# A minibinder on the strands and loops of an SH3b domain

The surface covered by this binder combined a β-strand edge, whose backbone was open to hydrogen bonding, with a cluster of aromatic side chains and loops bearing acidic residues. It belonged to an SH3b domain-containing protein from a Lachnospiraceae bacterium.

Target sequence: MSDMENKLTNEALENVTGGNDGMGEGTYSVRDINPIWVRVTSSSLNCRYWPNGRIAKVYERGHKLKVDGITTDGEWYRLWIYNPEGGECYGYIYKAYTERI

Starting minibinder, 81 residues: MRPTEREVRREARRILRRLGASPSKIAYISRQVRRFRRLVRRLGISQLVVPFRVPDGPRLALISKTRDGGLRITVIRLRRQ

A model of the two together, with the target as the first chain:
């Protein structure tokens, strides 16, 4: 099974999430979905530049977000997070901390 | 007209050289472009998200299907320094 996932608590993942942005051979496959609205159910929810990656922004409980993609493992939703920069700036939020509305 | 995979890999190399990426990093990203075509065919994905580093900081390569069915690569600079 994925040794990389079993290393989520090790220093390599801490470097990715804590102070050293994305490195190496990690890749994340994303499938488009028809856009849906979800609401944050946790007290806060990190929005990251890639799944489990560097934090771009933080949403709070009750925020409504429009998502248009999902990673192939089904764990992360994709959404737009930068309007001024145009069409290729995405964020990723952990699906388990949302509910469809 | 949609760019071929080869044209997309050429554009990726141009961007990465301009950013100072090492030859091994350029080869790595080029392999992800080839891999993306296989994954689109096998799994129906629309995007690969590939974090990597260049000398002046972290970058994110987004390899995507375009609306017309072509391929596109965009390299995003992450804001924090």
């Amino acid at each position: 099974m994925s040794d990389m996932e079993n290393k989520l608590t090790n220093e390599a993942l801490e470097n990715v999430t804590g102070g050293n942005d994305g490195m190496g051979e990690g890749t994340y496959s994303v499938r488009d979905i028809n856009p849906i609205w979800v609401r944050v159910t946790s007290s806060s929810l990190n929005c990251r530049y890639w799944p489990n990656g560097r934090i771009a922004k933080v949403y709070e409980r009750g925020h409504k977000l429009k998502v248009d993609g999902i990673t192939t493992d089904g764990e992360w939703y994709r959404l737009w997070i930068y309007n001024p920069e145009g069409g290729e700036c995405y964020g990723y939020i952990y699906k388990a901390y949302t509910e469809r509305i | 007209m949609r760019p071929t995979e080869r044209e997309v890999r050429r554009e990726a190399r141009r961007i990465l050289r301009r950013l100072g990426a090492s030859p091994s990093k350029i080869a790595y990203i080029s392999r992800q472009v080839r891999r993306f075509r296989r994954l689109v065919r096998r799994l129906g994905i629309s995007q690969l998200v590939v974090p990597f580093r260049v000398p002046d900081g972290p970058r994110l390569a987004l390899i995507s299907k375009t609306r017309d069915g072509g391929l596109r690569i965009t390299v995003i600079r992450l804001r924090r320094q």

At the outset, the binder's first strand paired with the backbone of target Tyr28 and Val30. Its second helix lay against target Glu25 and Thr27, while binder Pro51, Leu60 and Leu78 gathered around target Trp50. All structures and effects on binding described here were computed predictions, not laboratory measurements. Each mutant was made from the baseline, the best design up to that point, and compared with it.

## 1. Valine 49 to isoleucine

The valine 49 to isoleucine mutant was predicted to bind worse than the starting design. Binder Val49, in the first strand, had formed a backbone hydrogen bond with target Tyr28. The extra carbon may have crowded the paired strands, but the mutant could not be placed reliably on the target.

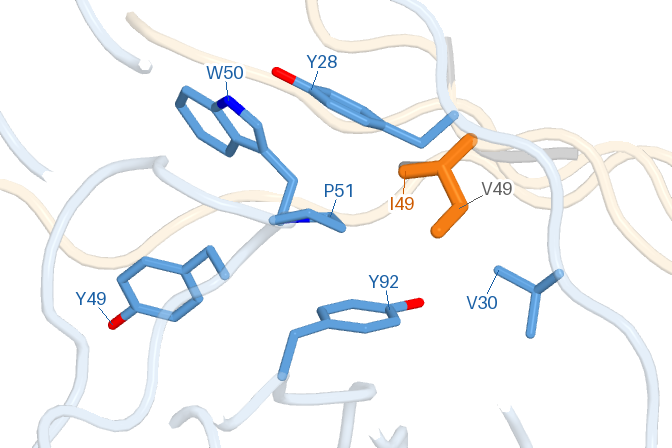
Valine 49 to isoleucine, with the old side chain in gray, the new one in orange, and target Tyr28, Val30, Tyr49, Trp50, Pro51 and Tyr92 in blue. Here and below, any dashes link polar atoms that lie close in one sampled model; a bond that most other predictions lack is treated as absent in the text.

## 2. Glycine 44 to tryptophan

The predicted consequence of glycine 44 to tryptophan was weakened binding. Binder Gly44, in the loop before the first strand, had only grazed target Arg31, and the mutant's position was uncertain. The turn may have needed glycine's flexibility or lacked room for an indole ring.

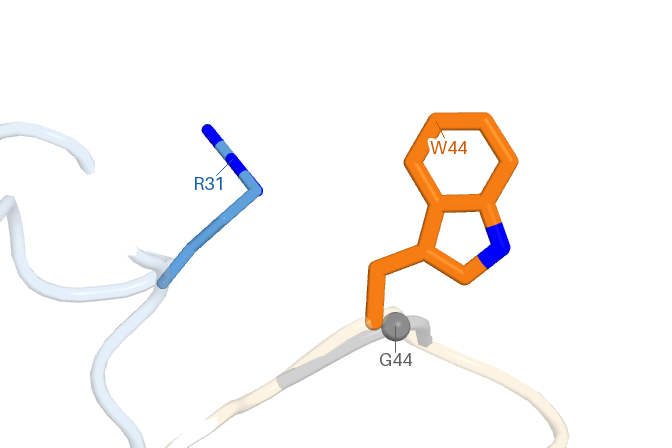
Glycine 44 to tryptophan near target Arg31, with the mutant laid onto the earlier pose.

## 3. Proline 3 to arginine

Set against the baseline, the proline 3 to arginine mutant showed superior predicted binding and was carried forward. Neither residue, in the binder's N-terminal loop, touched the target consistently. Elsewhere, binder Arg35 gained a hydrogen bond to target Thr27, and binder Ile76 met target Cys89. The contacts did not reveal how the mutation produced these changes.

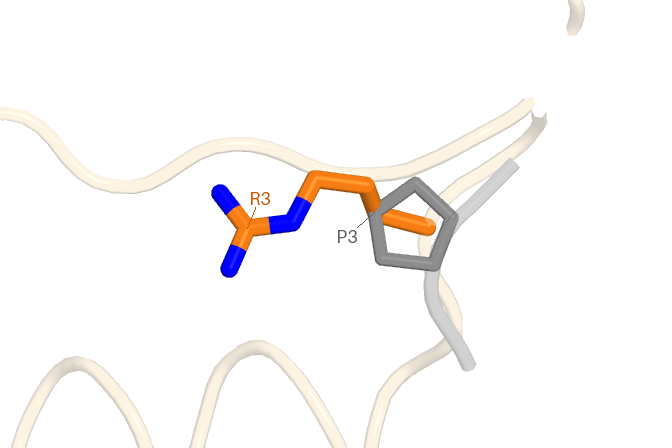
Proline 3 to arginine, with the old binder laid onto the new pose and no target residue close enough to draw.

## 4. Arginine 42 to alanine and leucine 43 to arginine

Together, arginine 42 to alanine and leucine 43 to arginine were predicted to make a poorer binder. In the second helix, binder Arg42 had sat near the like charge of target Lys7, and binder Leu43 had rested against target Leu8. Neither replacement held a contact. Losing the hydrophobic pairing may have outweighed any relief of repulsion, although the mutations were not tested separately.

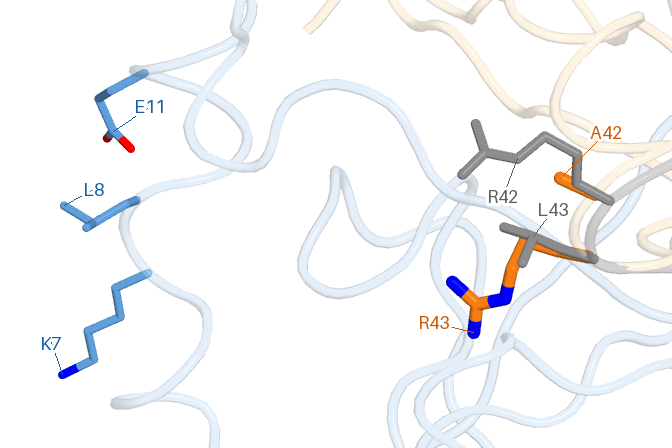
Arginine 42 to alanine and leucine 43 to arginine, with target Lys7, Leu8 and Glu11.

## 5. Lysine 25 to isoleucine

When lysine 25 to isoleucine was introduced into the baseline, predicted binding was greatly weakened. Binder Lys25, in the second helix, had no persistent partner on the target, and the mutant gave no dependable complex. The contacts left this large loss unexplained.

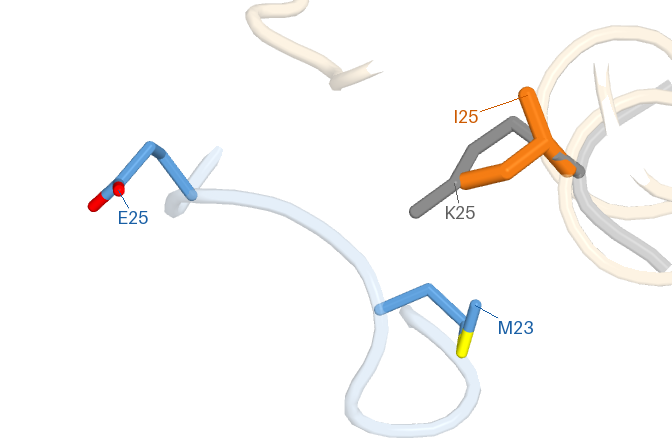
Lysine 25 to isoleucine, with target Met23 and Glu25.

## 6. Serine 46 to threonine

With serine 46 changed to threonine, modelled binding appeared enhanced, and this mutant became the baseline. Threonine preserved serine's hydrogen bonds from the first strand to the backbone of target Val30 and Asp32 and to the Asp32 side chain. It also packed against Asp32, although binder Ile76 lost contact with target Cys89. The added methyl group plausibly improved the fit while keeping the hydroxyl, and threonine generally suits strands.

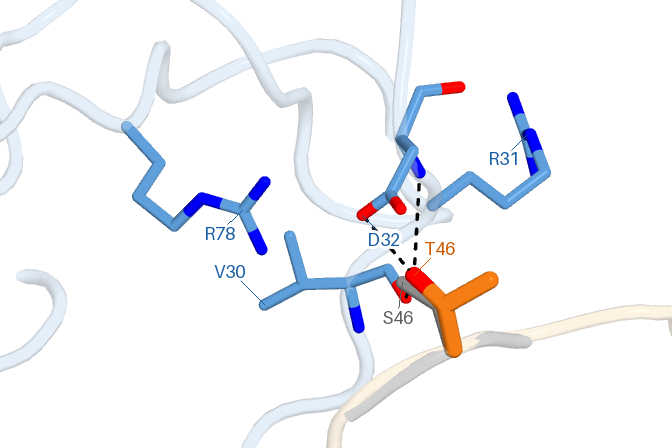
Serine 46 to threonine, with target Val30, Arg31, Asp32 and Arg78.

## 7. Lysine 25 to isoleucine

Made again on the new baseline, the lysine 25 to isoleucine mutant was predicted to bind far worse. Here binder Lys25 had formed a salt bridge with target Asp21. Isoleucine instead lay against target Met23, which binder Arg53 no longer touched. Loss of charge near this acidic loop may have contributed, though the same mutation had been very costly when no bridge was seen.

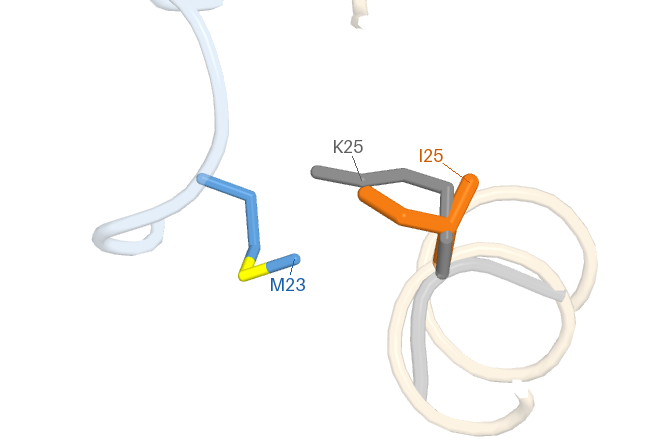
Lysine 25 to isoleucine near target Met23, with the old binder laid onto the new pose.

## 8. Phenylalanine 52 to methionine

The computed result of phenylalanine 52 to methionine was preserved binding, and the baseline was retained. Both first-strand residues merely brushed target Met23. Contacts shifted elsewhere: target Thr27, for example, lost binder Gln32 and Arg35 but gained a hydrogen bond from binder Tyr28. A long hydrophobic side chain apparently could stand in for the ring.

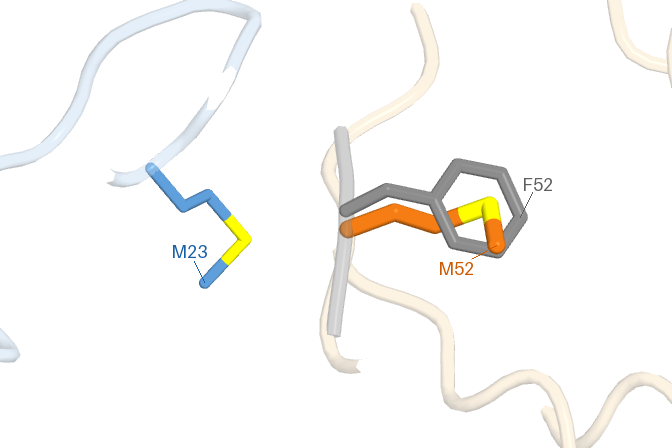
Phenylalanine 52 to methionine, with target Met23.

## 9. Valine 40 to alanine and leucine 71 to phenylalanine

Compared with the baseline, the mutant combining valine 40 to alanine and leucine 71 to phenylalanine was about equal in predicted binding and was not kept. Neither position, in the second helix and third strand respectively, engaged the target steadily before or after. Binder Arg35 and Leu39 gained contacts with target Glu11 and Ala12, without evident benefit.

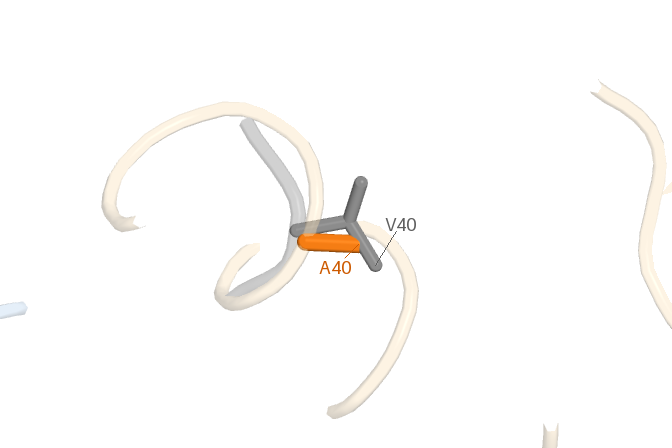
Valine 40 to alanine, with the old binder laid onto the new pose and no target residue near enough to show.

## 10. Arginine 53 to tyrosine

Arginine 53 to tyrosine was predicted to leave a far poorer binder. From the first strand, binder Arg53 had touched target Asp21 and Met23 and made a backbone hydrogen bond to Asp21. Tyrosine kept only the Met23 contact. A flexible, positive side chain probably suited this acidic loop better than a rigid, neutral ring.

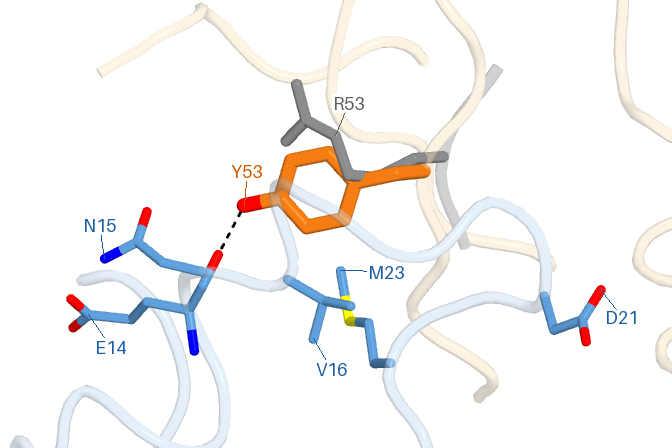
Arginine 53 to tyrosine, with target Glu14, Asn15, Val16, Asp21 and Met23.

## 11. Phenylalanine 52 to valine

When phenylalanine 52 was changed to valine, computed binding fell sharply. Binder Phe52 had scarcely reached target Met23, and no trustworthy arrangement emerged for the mutant. Since methionine had been tolerated, valine may have been too short or too branched to support the binder's own packing.

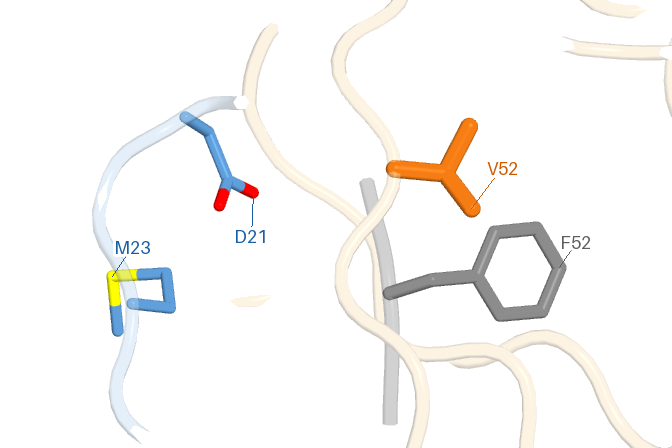
Phenylalanine 52 to valine, with target Asp21 and Met23.

## 12. Glutamine 47 to tyrosine and proline 51 to methionine

In the presence of glutamine 47 to tyrosine and proline 51 to methionine, modelled binding appeared greatly diminished. Binder Gln47 had paired with the backbone of target Val30, hydrogen-bonded to target Arg78 and Tyr92, and leaned on target Tyr90. Binder Pro51 had nestled among target Met23, Tyr28 and Trp50. Either larger residue could have disturbed the first strand's fit, but the double mutant had no reliable placement to show which.

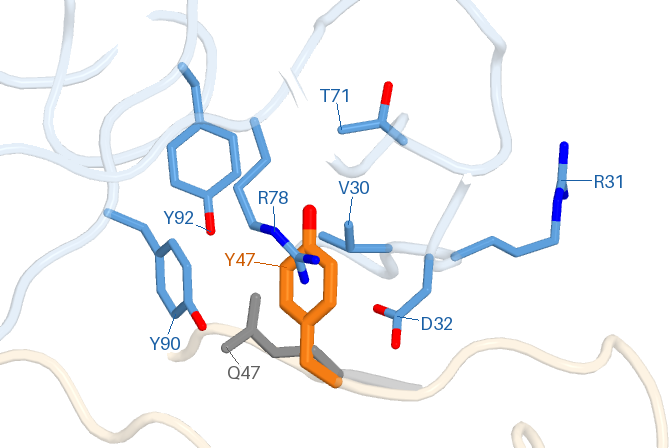
Glutamine 47 to tyrosine, laid onto the earlier pose, with target Val30, Arg31, Asp32, Thr71, Arg78, Tyr90 and Tyr92.

## 13. Leucine 62 to phenylalanine

The leucine 62 to phenylalanine mutant was predicted to bind much worse. Binder Leu62, in the second strand, had rested on target Tyr90, and phenylalanine reached target Cys89 as well. Binder Leu60 and Ile76 also gained contacts, but binder Val49 lost its packing against target Tyr28. The bulkier ring may have won new contacts at the expense of the fit between the paired strands.

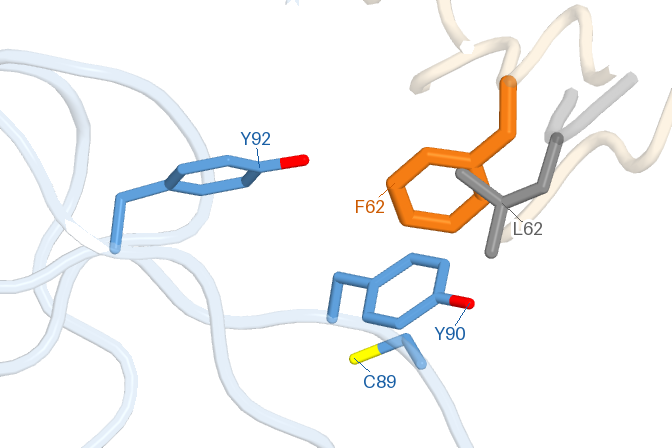
Leucine 62 to phenylalanine, with target Cys89, Tyr90 and Tyr92.

## 14. Arginine 79 to lysine

The predicted consequence of arginine 79 to lysine was essentially unchanged binding, so the baseline stood. In the binder's C-terminal loop, both residues made a backbone hydrogen bond to target Arg54 and lay against target Glu85, consistent with their similar shape and charge.

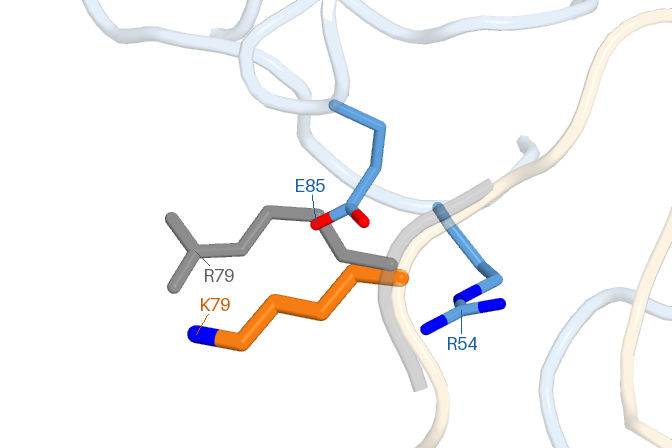
Arginine 79 to lysine near target Arg54 and Glu85, with the old binder laid onto the new pose.

## 15. Glutamine 47 to methionine and arginine 79 to proline

Set against the baseline, the mutant with glutamine 47 to methionine and arginine 79 to proline was far superior in predicted binding, and both mutations were carried forward. Binder Met47 kept the backbone bond to target Val30 and the contact with target Tyr90, while giving up glutamine's hydrogen bonds to target Arg78 and Tyr92. Binder Pro79 retained the contacts with target Arg54 and Glu85 and added target Tyr49 and Pro84. Binder Arg77 also reached target Glu85, whereas binder Val49 lost packing against target Tyr28.

Methionine may have suited the aromatic surface, and proline may have stiffened the loop while adding ring contacts. Neither was tested alone, so the gain belonged to the pair.

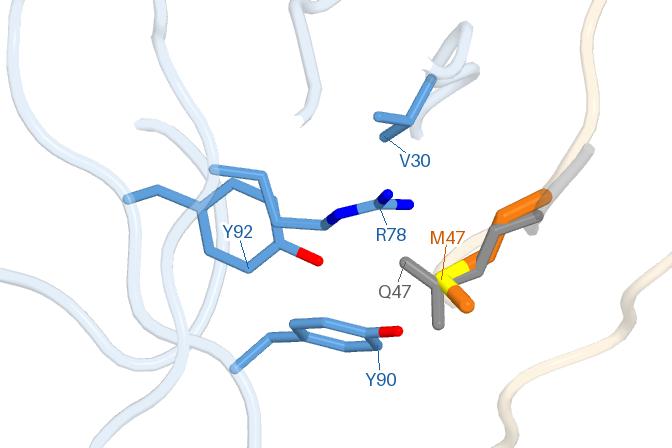
Glutamine 47 to methionine, with target Val30, Arg78, Tyr90 and Tyr92.

## 16. Arginine 53 to glutamate

Against the new baseline, arginine 53 to glutamate was predicted to give a poorer binder. Binder Arg53 had touched target Met23, whereas glutamate found no lasting partner, and binder Pro51 traded target Tyr28 for Gly26. The acidic loop may have repelled glutamate, although the larger loss with neutral tyrosine on an earlier baseline suggested that shape also mattered.

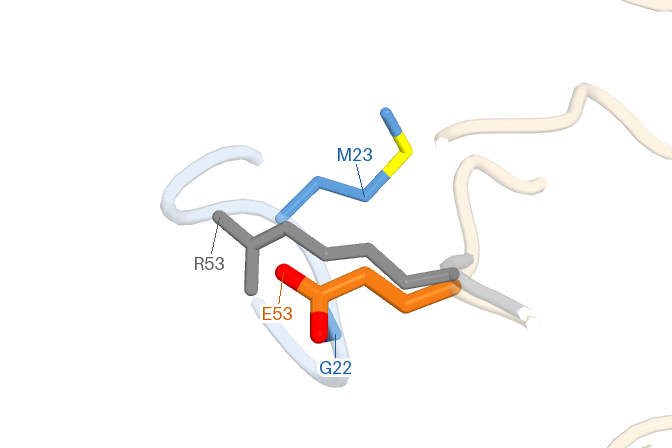
Arginine 53 to glutamate near target Gly22 and Met23, with the old binder laid onto the new pose.

## 17. Lysine 25 to threonine and leucine 48 to alanine

When lysine 25 to threonine and leucine 48 to alanine were introduced, predicted binding was severely weakened. Binder Lys25 had skimmed target Gly24 and Glu25, and threonine held no contact. Binder Leu48, in the first strand, had covered target Thr27 and Ser29, but the binder shifted and alanine met target Met23 instead. Binder Leu78 also left target Trp50. Shortening Leu48 may have loosened the strand, yet replacing Lys25 alone had already been costly, so either mutation could have been responsible.

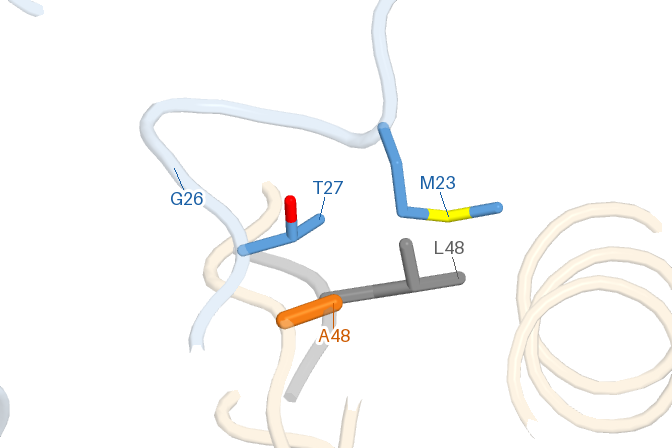
Leucine 48 to alanine near target Met23, Gly26 and Thr27, with the old binder laid onto the new pose.

## 18. Leucine 60 to proline

With leucine 60 changed to proline, modelled binding appeared much diminished. Binder Leu60, in the second strand, had lain against target Trp50. Proline touched both Trp50 and target Gly22, but the binder sat differently. Lacking an amide hydrogen and restricting the backbone, proline probably distorted this strand.

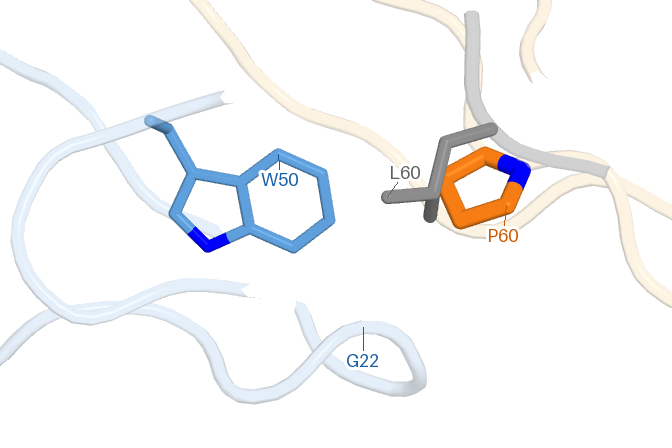
Leucine 60 to proline near target Gly22 and Trp50, with the old binder laid onto the new pose.

## The final design and the target's preferences

The best design came from mutant 15 and was predicted, with a confidently modelled interface, to bind far better than the start. It carried proline 3 to arginine, serine 46 to threonine, glutamine 47 to methionine and arginine 79 to proline.

Final sequence: MRRTEREVRREARRILRRLGASPSKIAYISRQVRRFRRLVRRLGITMLVVPFRVPDGPRLALISKTRDGGLRITVIRLPRQ

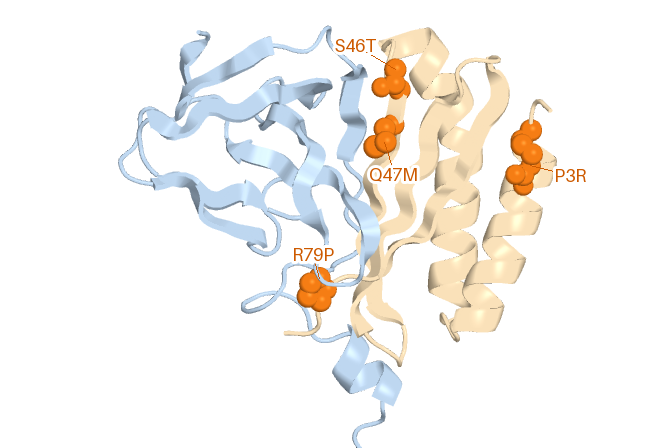
The final complex, with the target in pale blue, the binder in pale orange and side chains that differ from the start as orange spheres.

The predictions favored a binder strand whose positions 46, 47 and 49 paired with the backbone of target Val30 and Tyr28. Along it, the preferred design placed threonine at 46 against target Asp32, methionine at 47 on target Tyr90, leucine at 48 over target Thr27 and Ser29, and valine at 49. Binder Pro51, Leu60, Leu62, Leu78 and Pro79 gave the target's aromatic rings nonpolar cover, although Met47 and Pro79 were supported only as a pair. Near the acidic loops, the predictions favored keeping binder Lys25 and Arg53, while binder Arg77 formed a salt bridge with target Glu85. Arginine was also preferred at binder position 3, despite having no steady contact.

The predictions argued against added bulk at binder positions 44, 49 and 62, valine in place of a large hydrophobic residue at 52, proline at 60, and removal of the positive side chains at 25 and 53.